Biochemist: The target is an acyl-CoA thioesterase from Pseudomonadota, or possibly one domain of it: MQMLENKIIQRVEWGDCDAADIVFYPQYFRWFDRATAALFESVGLPVRKLSETYGVLGIPLVDASASFRSPSTYGDDLEITTHIQEWRSKTFVLSHRMMNGDRLAVEGTEIRVWAEKHPTEPGRIRAKRIPDELKALIPAKT

The starting design is a minibinder of 79 residues: SKEERFNKLFKKLVEKYKKEGLSDEEAMLKLAESWLGDSEGRKAIVKLAQKELPEKEQVEFLIKLNKAVREFAEEKAKQ

Here is the predicted structure of the unmutated complex.
Amino acid sequence: MQMLENKIIQRVEWGDCDAADIVFYPQYFRWFDRATAALFESVGLPVRKLSETYGVLGIPLVDASASFRSPSTYGDDLEITTHIQEWRSKTFVLSHRMMNGDRLAVEGTEIRVWAEKHPTEPGRIRAKRIPDELKALIPAKT
Amino acid sequence: SKEERFNKLFKKLVEKYKKEGLSDEEAMLKLAESWLGDSEGRKAIVKLAQKELPEKEQVEFLIKLNKAVREFAEEKAKQ
């Protein structure tokens, strides 16, 4: 089964850069979040639709990590590709790769949970099983 | 009815690719390639579903479309 991969283009703007004229590293994490949202939007499931359709709070982050392979600067266009690396029972792993032209700029990983509002404990969340149809809609690479 | 709207939209998608001089089978393959392997093609299909269907029917249509194109692609791979 072919893995589903999504691609967005992120232009590096003046406000994304620090005093050394390279991307201020927290911006990459904002872009991971955008890329994850774009993957789901690409199959018709923006966050609001997830809550309306499945009763979840969205896809809260459990873990995020990045490897910064080369810097990027104002005016660069980053091609960000995203796919589901692994579906688990109640969590899933995303992989991100950012290319600056032919140069690898950043690799990232996010772990997110399929979670609902806790049915009896205000302010708490509860993980729930990911629907098989969602796993089929966005196939992982095993 | 919902079924009529789904059938109409599916036919509209297939016909989009037939206007390029393709047979029904070739058009269906192009639709499958757009959905499965082309981020921009997938986004265009989603935008059309958002335009043509009531909001609460959109996800159901896309799941059915995904199933149909994957089954078609798997059947073609056996041949």
């Amino acid at each position: 089964m072919q893995m589903l991969e999504n691609k967005i283009i992120q232009r590096v703007e003046w406000g994304d850069c620090d005093a050394a004229d390279i991307v201020f590293y927290p911006q990459y994490f904002r872009w991971f979040d955008r890329a994850t949202a774009a993957l789901f939007e690409s199959v018709g499931l923006p966050v609001r639709k997830l809550s309306e359709t499945y009763g979840v709070l969205g896809i809260p982050l459990v873990d995020a990590s990045a490897s910064f392979r080369s810097p990027s600067t104002y005016g660069d266009d980053l091609e960000i590709t995203t796919h589901i690396q692994e579906w688990r029972s109640k969590t899933f792993v995303l992989s991100h790769r950012m290319m600056n032209g032919d140069r690898l700029a950043v690799e990232g990983t996010e772990i997110r949970v399929w979670a609902e509002k806790h049915p009896t404990e205000p302010g708490r969340i509860r993980a729930k099983r990911i629907p098989d149809e969602l796993k089929a809609l966005i196939p992982a690479k095993t | 009815s919902k079924e009529e709207r789904f059938n109409k939209l599916f036919k509209k998608l297939v016909e989009k690719y037939k206007k390029e001089g393709l047979s029904d089978e070739e058009a269906m393959l192009k639709l499958a390639e757009s959905w499965l392997g082309d981020s921009e093609g997938r986004k265009a299909i989603v935008k059309l579903a958002q335009k043509e269907l009531p909001e609460k029917e959109q996800v159901e249509f896309l799941i059915k479309l995904n199933k149909a194109v994957r089954e078609f692609a798997e059947e073609k791979a056996k041949q």

How does it sit?

Structural biologist: All structures and binding effects here are computational predictions, not experimental measurements. In binder helix 2, W35 rests on the target's V43. From helix 3, S39 and R42 hydrogen-bond to the target's E5–K7 strand, while V46 lies against its V43 and G44. Along helix 4, E55 forms salt bridges with target R48 and K49, V59 meets target L45, and I63, N66 and R70 reach the target's C-terminal region, with R70 also touching its M1.

Biochemist: Take the best design so far as the template each time. What does S39N/Q58L/E74D do?

Structural biologist: S39 hydrogen-bonds to the target's N6 and K7 backbone, while Q58 and E74 only graze target K49 and M1. Predicted affinity falls. N39 touches N6 but makes neither bond, L58 remains peripheral, D74 has no lasting contact, and W35 leaves target V43. The missing bonds are a plausible cause, though the replacements cannot be separated.

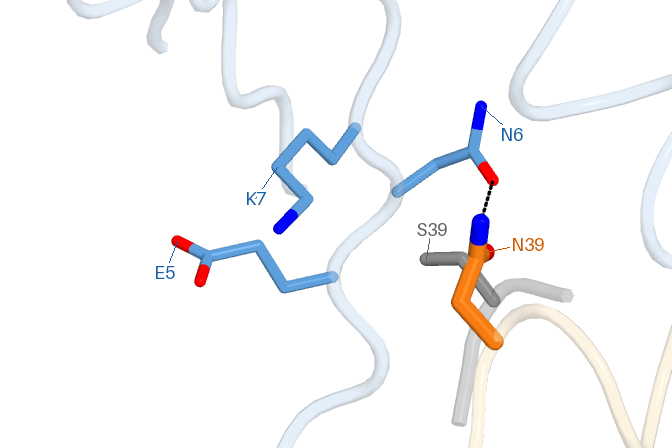
S39N beside target E5, N6 and K7, with the old side chain gray, the new one orange and target residues blue. Here and below, any dashes link polar atoms that lie close in one sampled model; the discussion ignores those that don't recur across predictions.

Biochemist: What about R70Q?

Structural biologist: R70 lies against the target's M1 and P139. The modelled interface improves, making this the template. Q70 keeps M1 and hydrogen-bonds to the target's Q2 backbone. Binder W35 gains target L4 and L137, and binder L36 pairs backbones with target E5, although V46, E55 and V59 lose some contacts. The shorter, neutral amide may let helix 2 settle against the target's N-terminus.

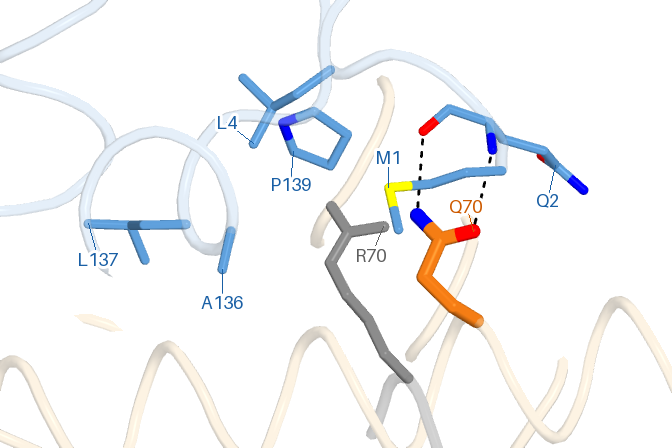
R70Q with target M1, Q2 and P139.

Biochemist: And S39Q on its own?

Structural biologist: The serine still bonds to target N6 and the K7 backbone. Predicted binding is greatly reduced. Glutamine preserves the K7 bond but merely leans on N6, suggesting that a longer polar side chain cannot match the geometry of the small hydroxyl.

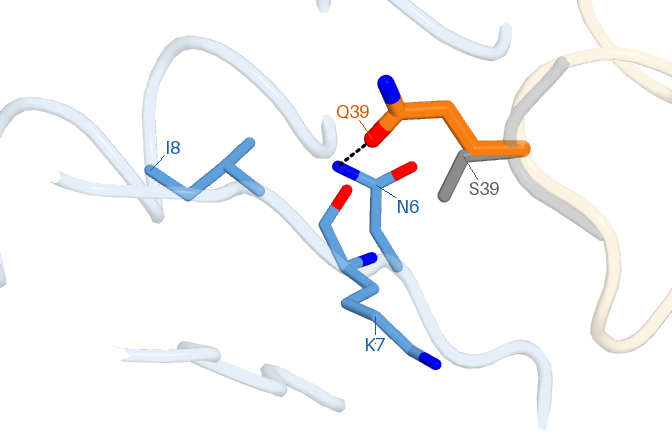
S39Q beside target N6, K7 and I8.

Biochemist: How does S39N/E55R/I63L fare?

Structural biologist: Besides that serine, this changes E55, which pairs with target K49 near the like-charged E52, and I63, which contacts target E133, A136 and L137. The predicted effect is strongly negative. N39 lacks the N6 bond, R55 gains a salt bridge to E52 but faces K49's positive charge, and L63 loses A136. Any of these could contribute.

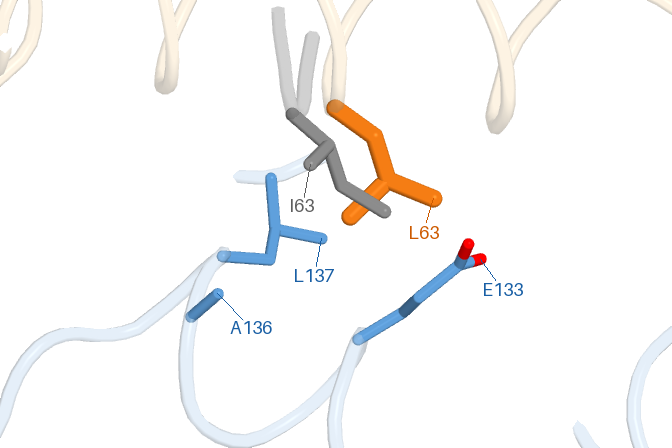
I63L with target E133, A136 and L137.

Biochemist: What happens with K43Y?

Structural biologist: Binder K43, in helix 3, rests on the target's S42. The modelled interface deteriorates sharply. No reliable binding arrangement emerges, so there are no new contacts to interpret. Perhaps a rigid ring cannot fit where a flexible lysine does.

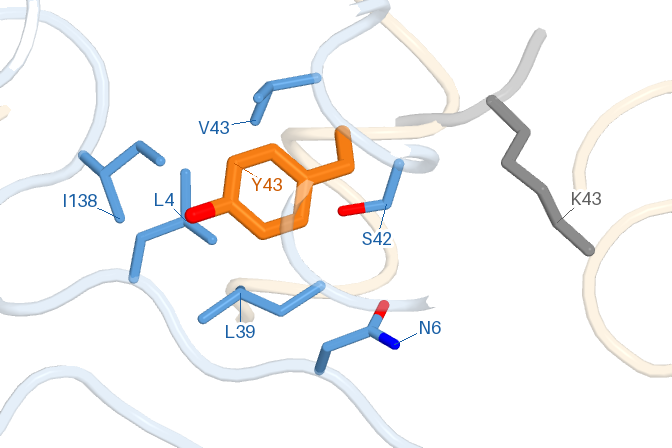
K43Y laid onto the template's pose, near target L39, S42 and V43.

Biochemist: And N66T, in helix 4?

Structural biologist: N66 hydrogen-bonds to the target's A136 backbone and touches its P139. Predicted affinity rises substantially, and this becomes the template. T66 keeps P139 without the hydrogen bond, while binder Q70 gains P139 and W35 loses target L137. A compact, less polar side chain may suit the proline's neighborhood better, even at the price of that bond.

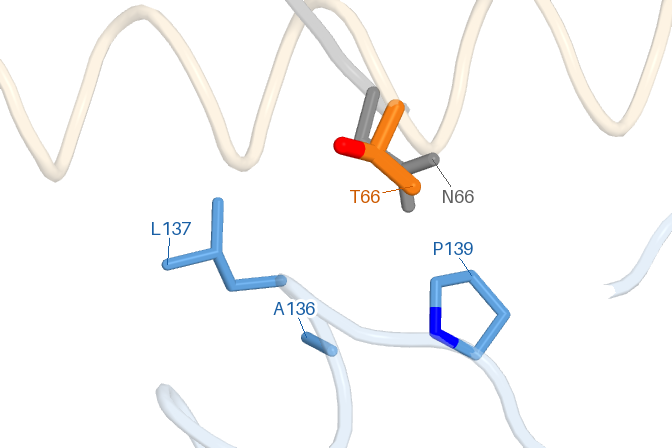
N66T with target A136, L137 and P139.

Biochemist: What does L36V do?

Structural biologist: L36 covers the target's M1 and L4, and its backbone bonds to target E5. This replacement is predicted to diminish binding. Valine retains the backbone bond but loses both side-chain contacts, and binder Q70 leaves target P139. In this template, the shorter side chain seems unable to reach its partners.

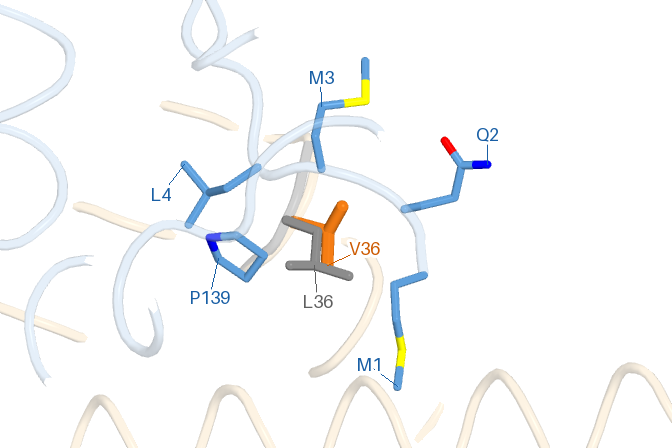
L36V beside target M1, L4 and P139.

Biochemist: How about S34A/T66N/Q70M?

Structural biologist: S34 has no stable target contact. T66 and Q70 both touch target P139, and Q70 bonds to the target's Q2 backbone. Predicted binding drops steeply. A34 stays clear of the target and N66 regains the A136 bond, but M70 only rests on Q2. Binder L36 loses target L4, and E55 loses its salt bridge to target K49. Undoing N66T probably costs something, and methionine cannot donate glutamine's hydrogen bond, but neither is isolated here.

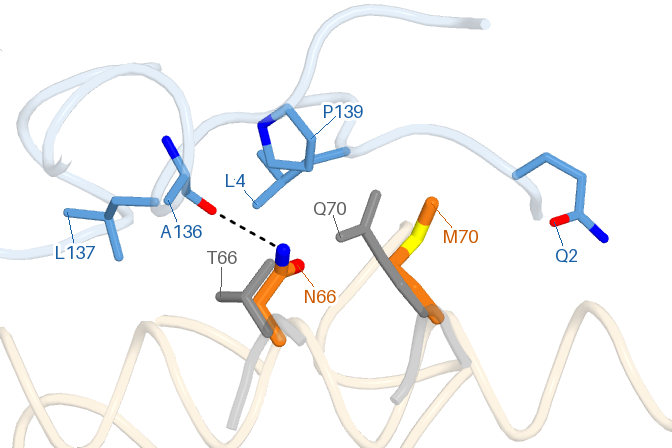
T66N/Q70M with target Q2, A136 and P139.

Biochemist: What is the effect of R42T?

Structural biologist: R42 lies across target L4 and S42 and hydrogen-bonds to the target's E5 backbone, N6 and S42. The predicted effect is negative. The binder adopts a different pose, with T42 against target D132 and E133. Threonine is presumably too short to link the strand and helix that arginine bridges.

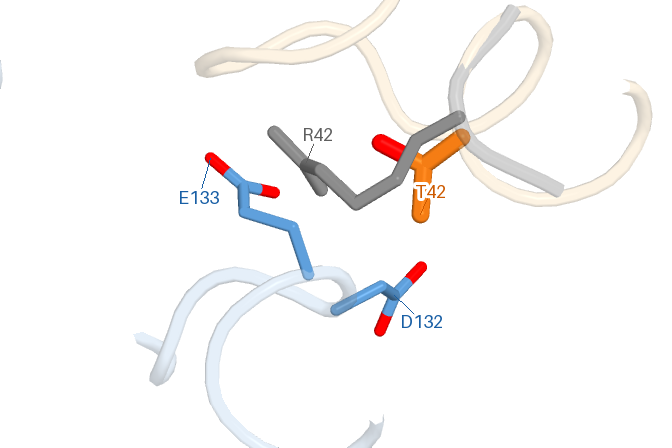
R42T near target D132 and E133, with the old binder laid onto the new pose.

Biochemist: And L36E/V46A/E74T?

Structural biologist: L36 contacts the target's M1 and L4, V46 sits on its V43, and E74 brushes its Q2. Predicted affinity falls a long way. E36 keeps only the backbone bond, while A46 still touches V43. New hydrogen bonds from T74 to target Q2 and from Q58 to target K49 accompany the loss of W35's contact with L4 and E55's salt bridge. Placing a charge beside hydrophobic target residues may be part of the cost.

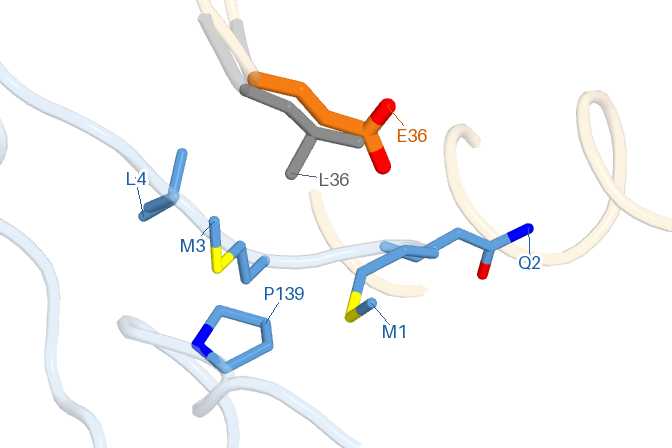
L36E beside target M1, Q2 and L4.

Biochemist: What about V46Y alone?

Structural biologist: The valine makes a hydrophobic contact with target V43. The modelled interface deteriorates markedly. Tyrosine meets target G44 instead, and binder W35 loses target L4. The ring is probably too bulky for the valine's place and disturbs the packing nearby.

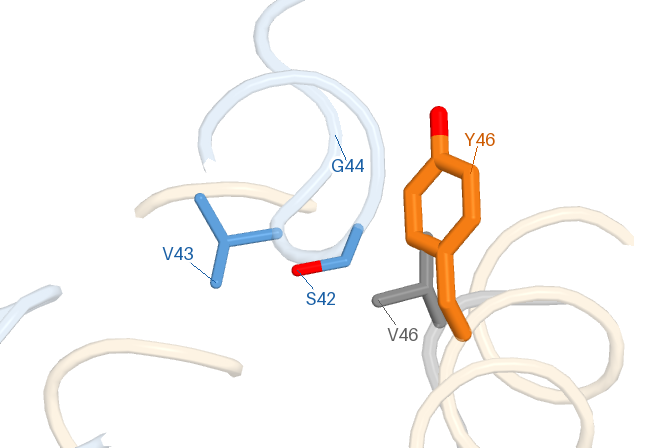
V46Y with target S42, V43 and G44.

Biochemist: How does W35K fare?

Structural biologist: W35 spans the target's L4 and V43. Predicted binding is much reduced. Lysine only skims target L4 and L137, and binder L36 also loses L4, although V46 picks up target G44. A thin, charged side chain seems a poor substitute for a broad ring on this hydrophobic patch.

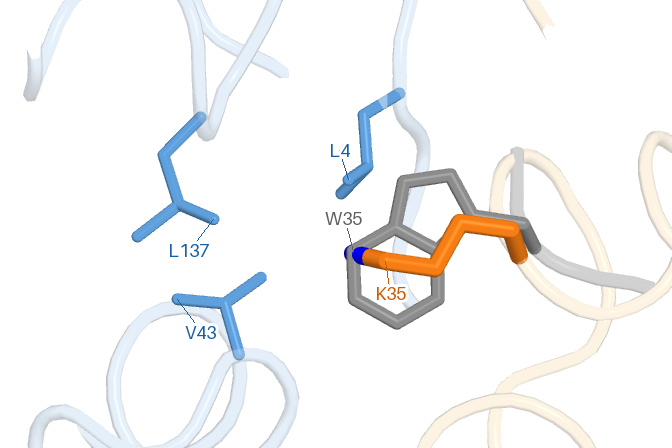
W35K with target L4, V43 and L137.

Biochemist: And S23N?

Structural biologist: S23 lies in a binder loop with no persistent target contact. Predicted binding is essentially unchanged, and the template keeps serine. Asparagine makes no steady contact either, as expected for a polar exchange away from the interface.

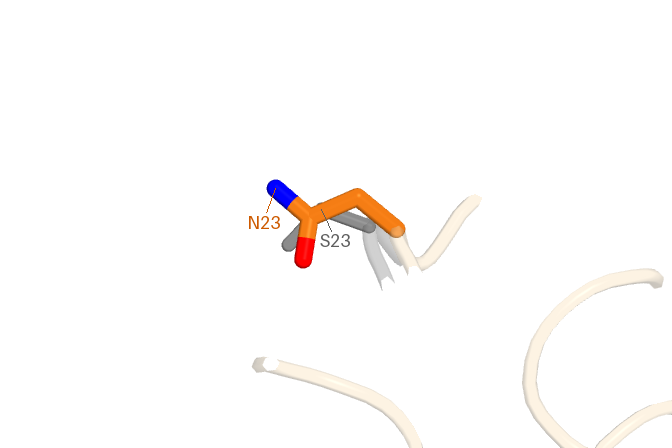
S23N, with no target residue close enough to be drawn.

Biochemist: What does K19A/L36V/T66A do?

Structural biologist: K19, in helix 1, is off the interface. L36 rests on target M1 and L4, and T66 on target P139. The combination is predicted to boost binding and becomes the template. A19 makes no contact, and A66 only grazes target A136 and L137. V36 now nestles among target Q2, M3, L4 and P139, keeping its backbone bond. Binder W35 gains packing and a backbone hydrogen bond at target L137, V46 gains target G44, and Q70 leaves P139. Since L36V alone reduces predicted binding, context matters. Alanine at 66 may make room for a closer fit, but no single replacement can take the credit.

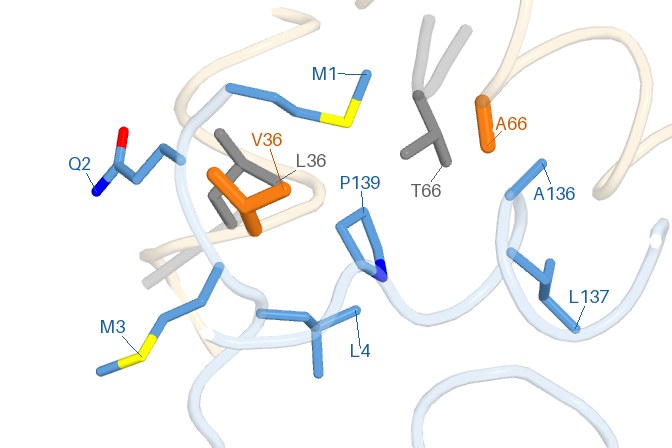
L36V/T66A with target Q2, M3, L4, L137 and P139.

Biochemist: How about S39R in this template?

Structural biologist: S39 still holds the target's N6 and K7 backbone. Predicted affinity falls. Arginine lies along K7 and bonds to its backbone, but the N6 bond disappears, as with asparagine and glutamine. Binder K43 also leaves target S42. Serine's short reach appears to be what suits N6.

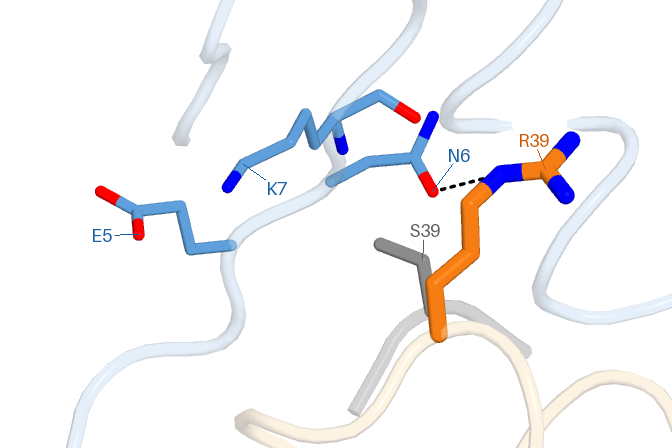
S39R beside target E5, N6 and K7.

Biochemist: And R42K?

Structural biologist: R42 now rests on target L4, S42 and V43, with hydrogen bonds to the E5 backbone, N6 and S42. The predicted effect is heavily negative. Lysine still touches L4 and S42 but bonds only to N6. Binder V36 loses target M3 and P139, and K43 loses target S42. Positive charge alone seems insufficient, since arginine's flat guanidinium group can serve several partners at once.

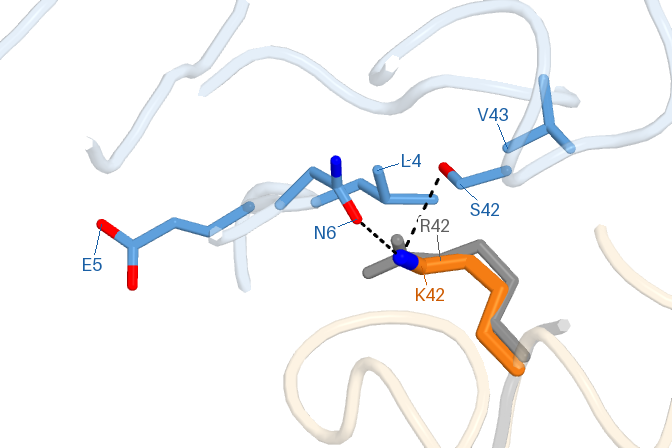
R42K with target L4, E5, N6, S42 and V43.

Biochemist: What happens with R42M/V46F/E74I?

Structural biologist: R42 carries that same network, V46 contacts target V43 and G44, and E74 touches target M1. The modelled interface deteriorates severely. The pose shifts, leaving M42 on V43 without hydrogen bonds, F46 on G44 alone, and I74 without a steady partner. Binder W35 loses target L4 and V43. This fits the other results at 42 and 46, though the shares of the damage are unknown.

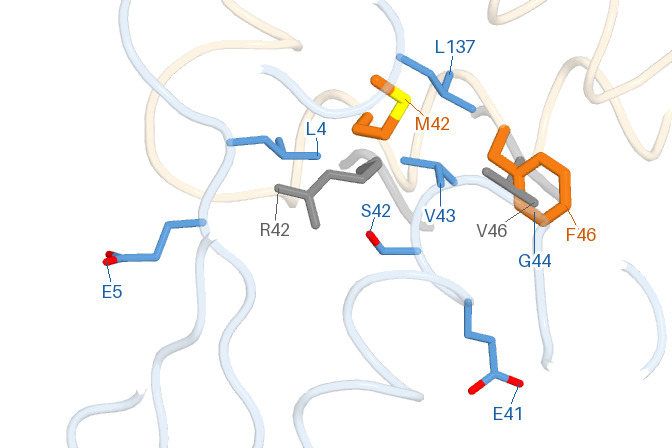
R42M/V46F with target L4, E5, S42, V43 and G44.

Biochemist: Which design is best overall?

Structural biologist: The one carrying K19A/L36V/N66A/R70Q relative to the start. Its predicted binding is greatly improved, and the interface is modelled with confidence. Its sequence is: SKEERFNKLFKKLVEKYKAEGLSDEEAMLKLAESWVGDSEGRKAIVKLAQKELPEKEQVEFLIKLAKAVQEFAEEKAKQ

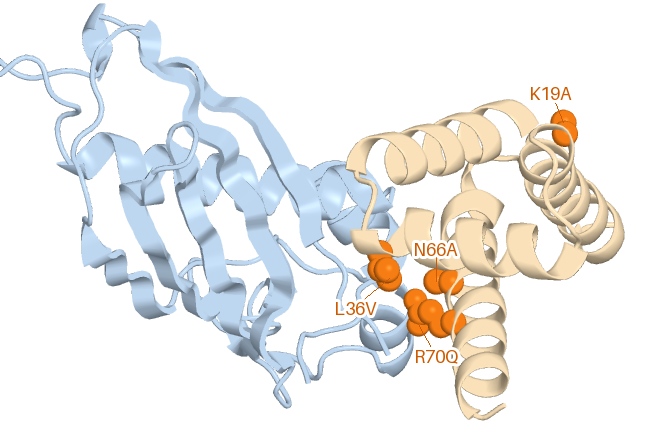
The final complex, with the target pale blue, the binder pale orange and side chains that differ from the start as orange spheres.

Biochemist: So what does this target want from a binder?

Structural biologist: The predictions favor a hydrophobic center beside precisely placed hydrogen bonds. Binder W35 supplies a broad ring for target L4, V43 and L137. A small serine at 39 and an arginine at 42 hold the target's E5–K7 strand, with the arginine also reaching its S42. Position 46 suits a compact hydrophobic residue, and 43 a flexible lysine. Position 36 favors an aliphatic side chain matched to its surroundings, with valine succeeding only alongside alanines at 19 and 66.

In helix 4, the models prefer threonine, or alanine in that combination, over asparagine at 66, and neutral glutamine over arginine at 70. E55 facing target R48 and K49, and V59 and I63 against target L45 and L137, complete the interface, though none is tested alone. The predictions argue against larger side chains at 39, replacing R42 even with lysine, aromatic rings at 43 or 46, and charges at 35 or, less certainly, 36.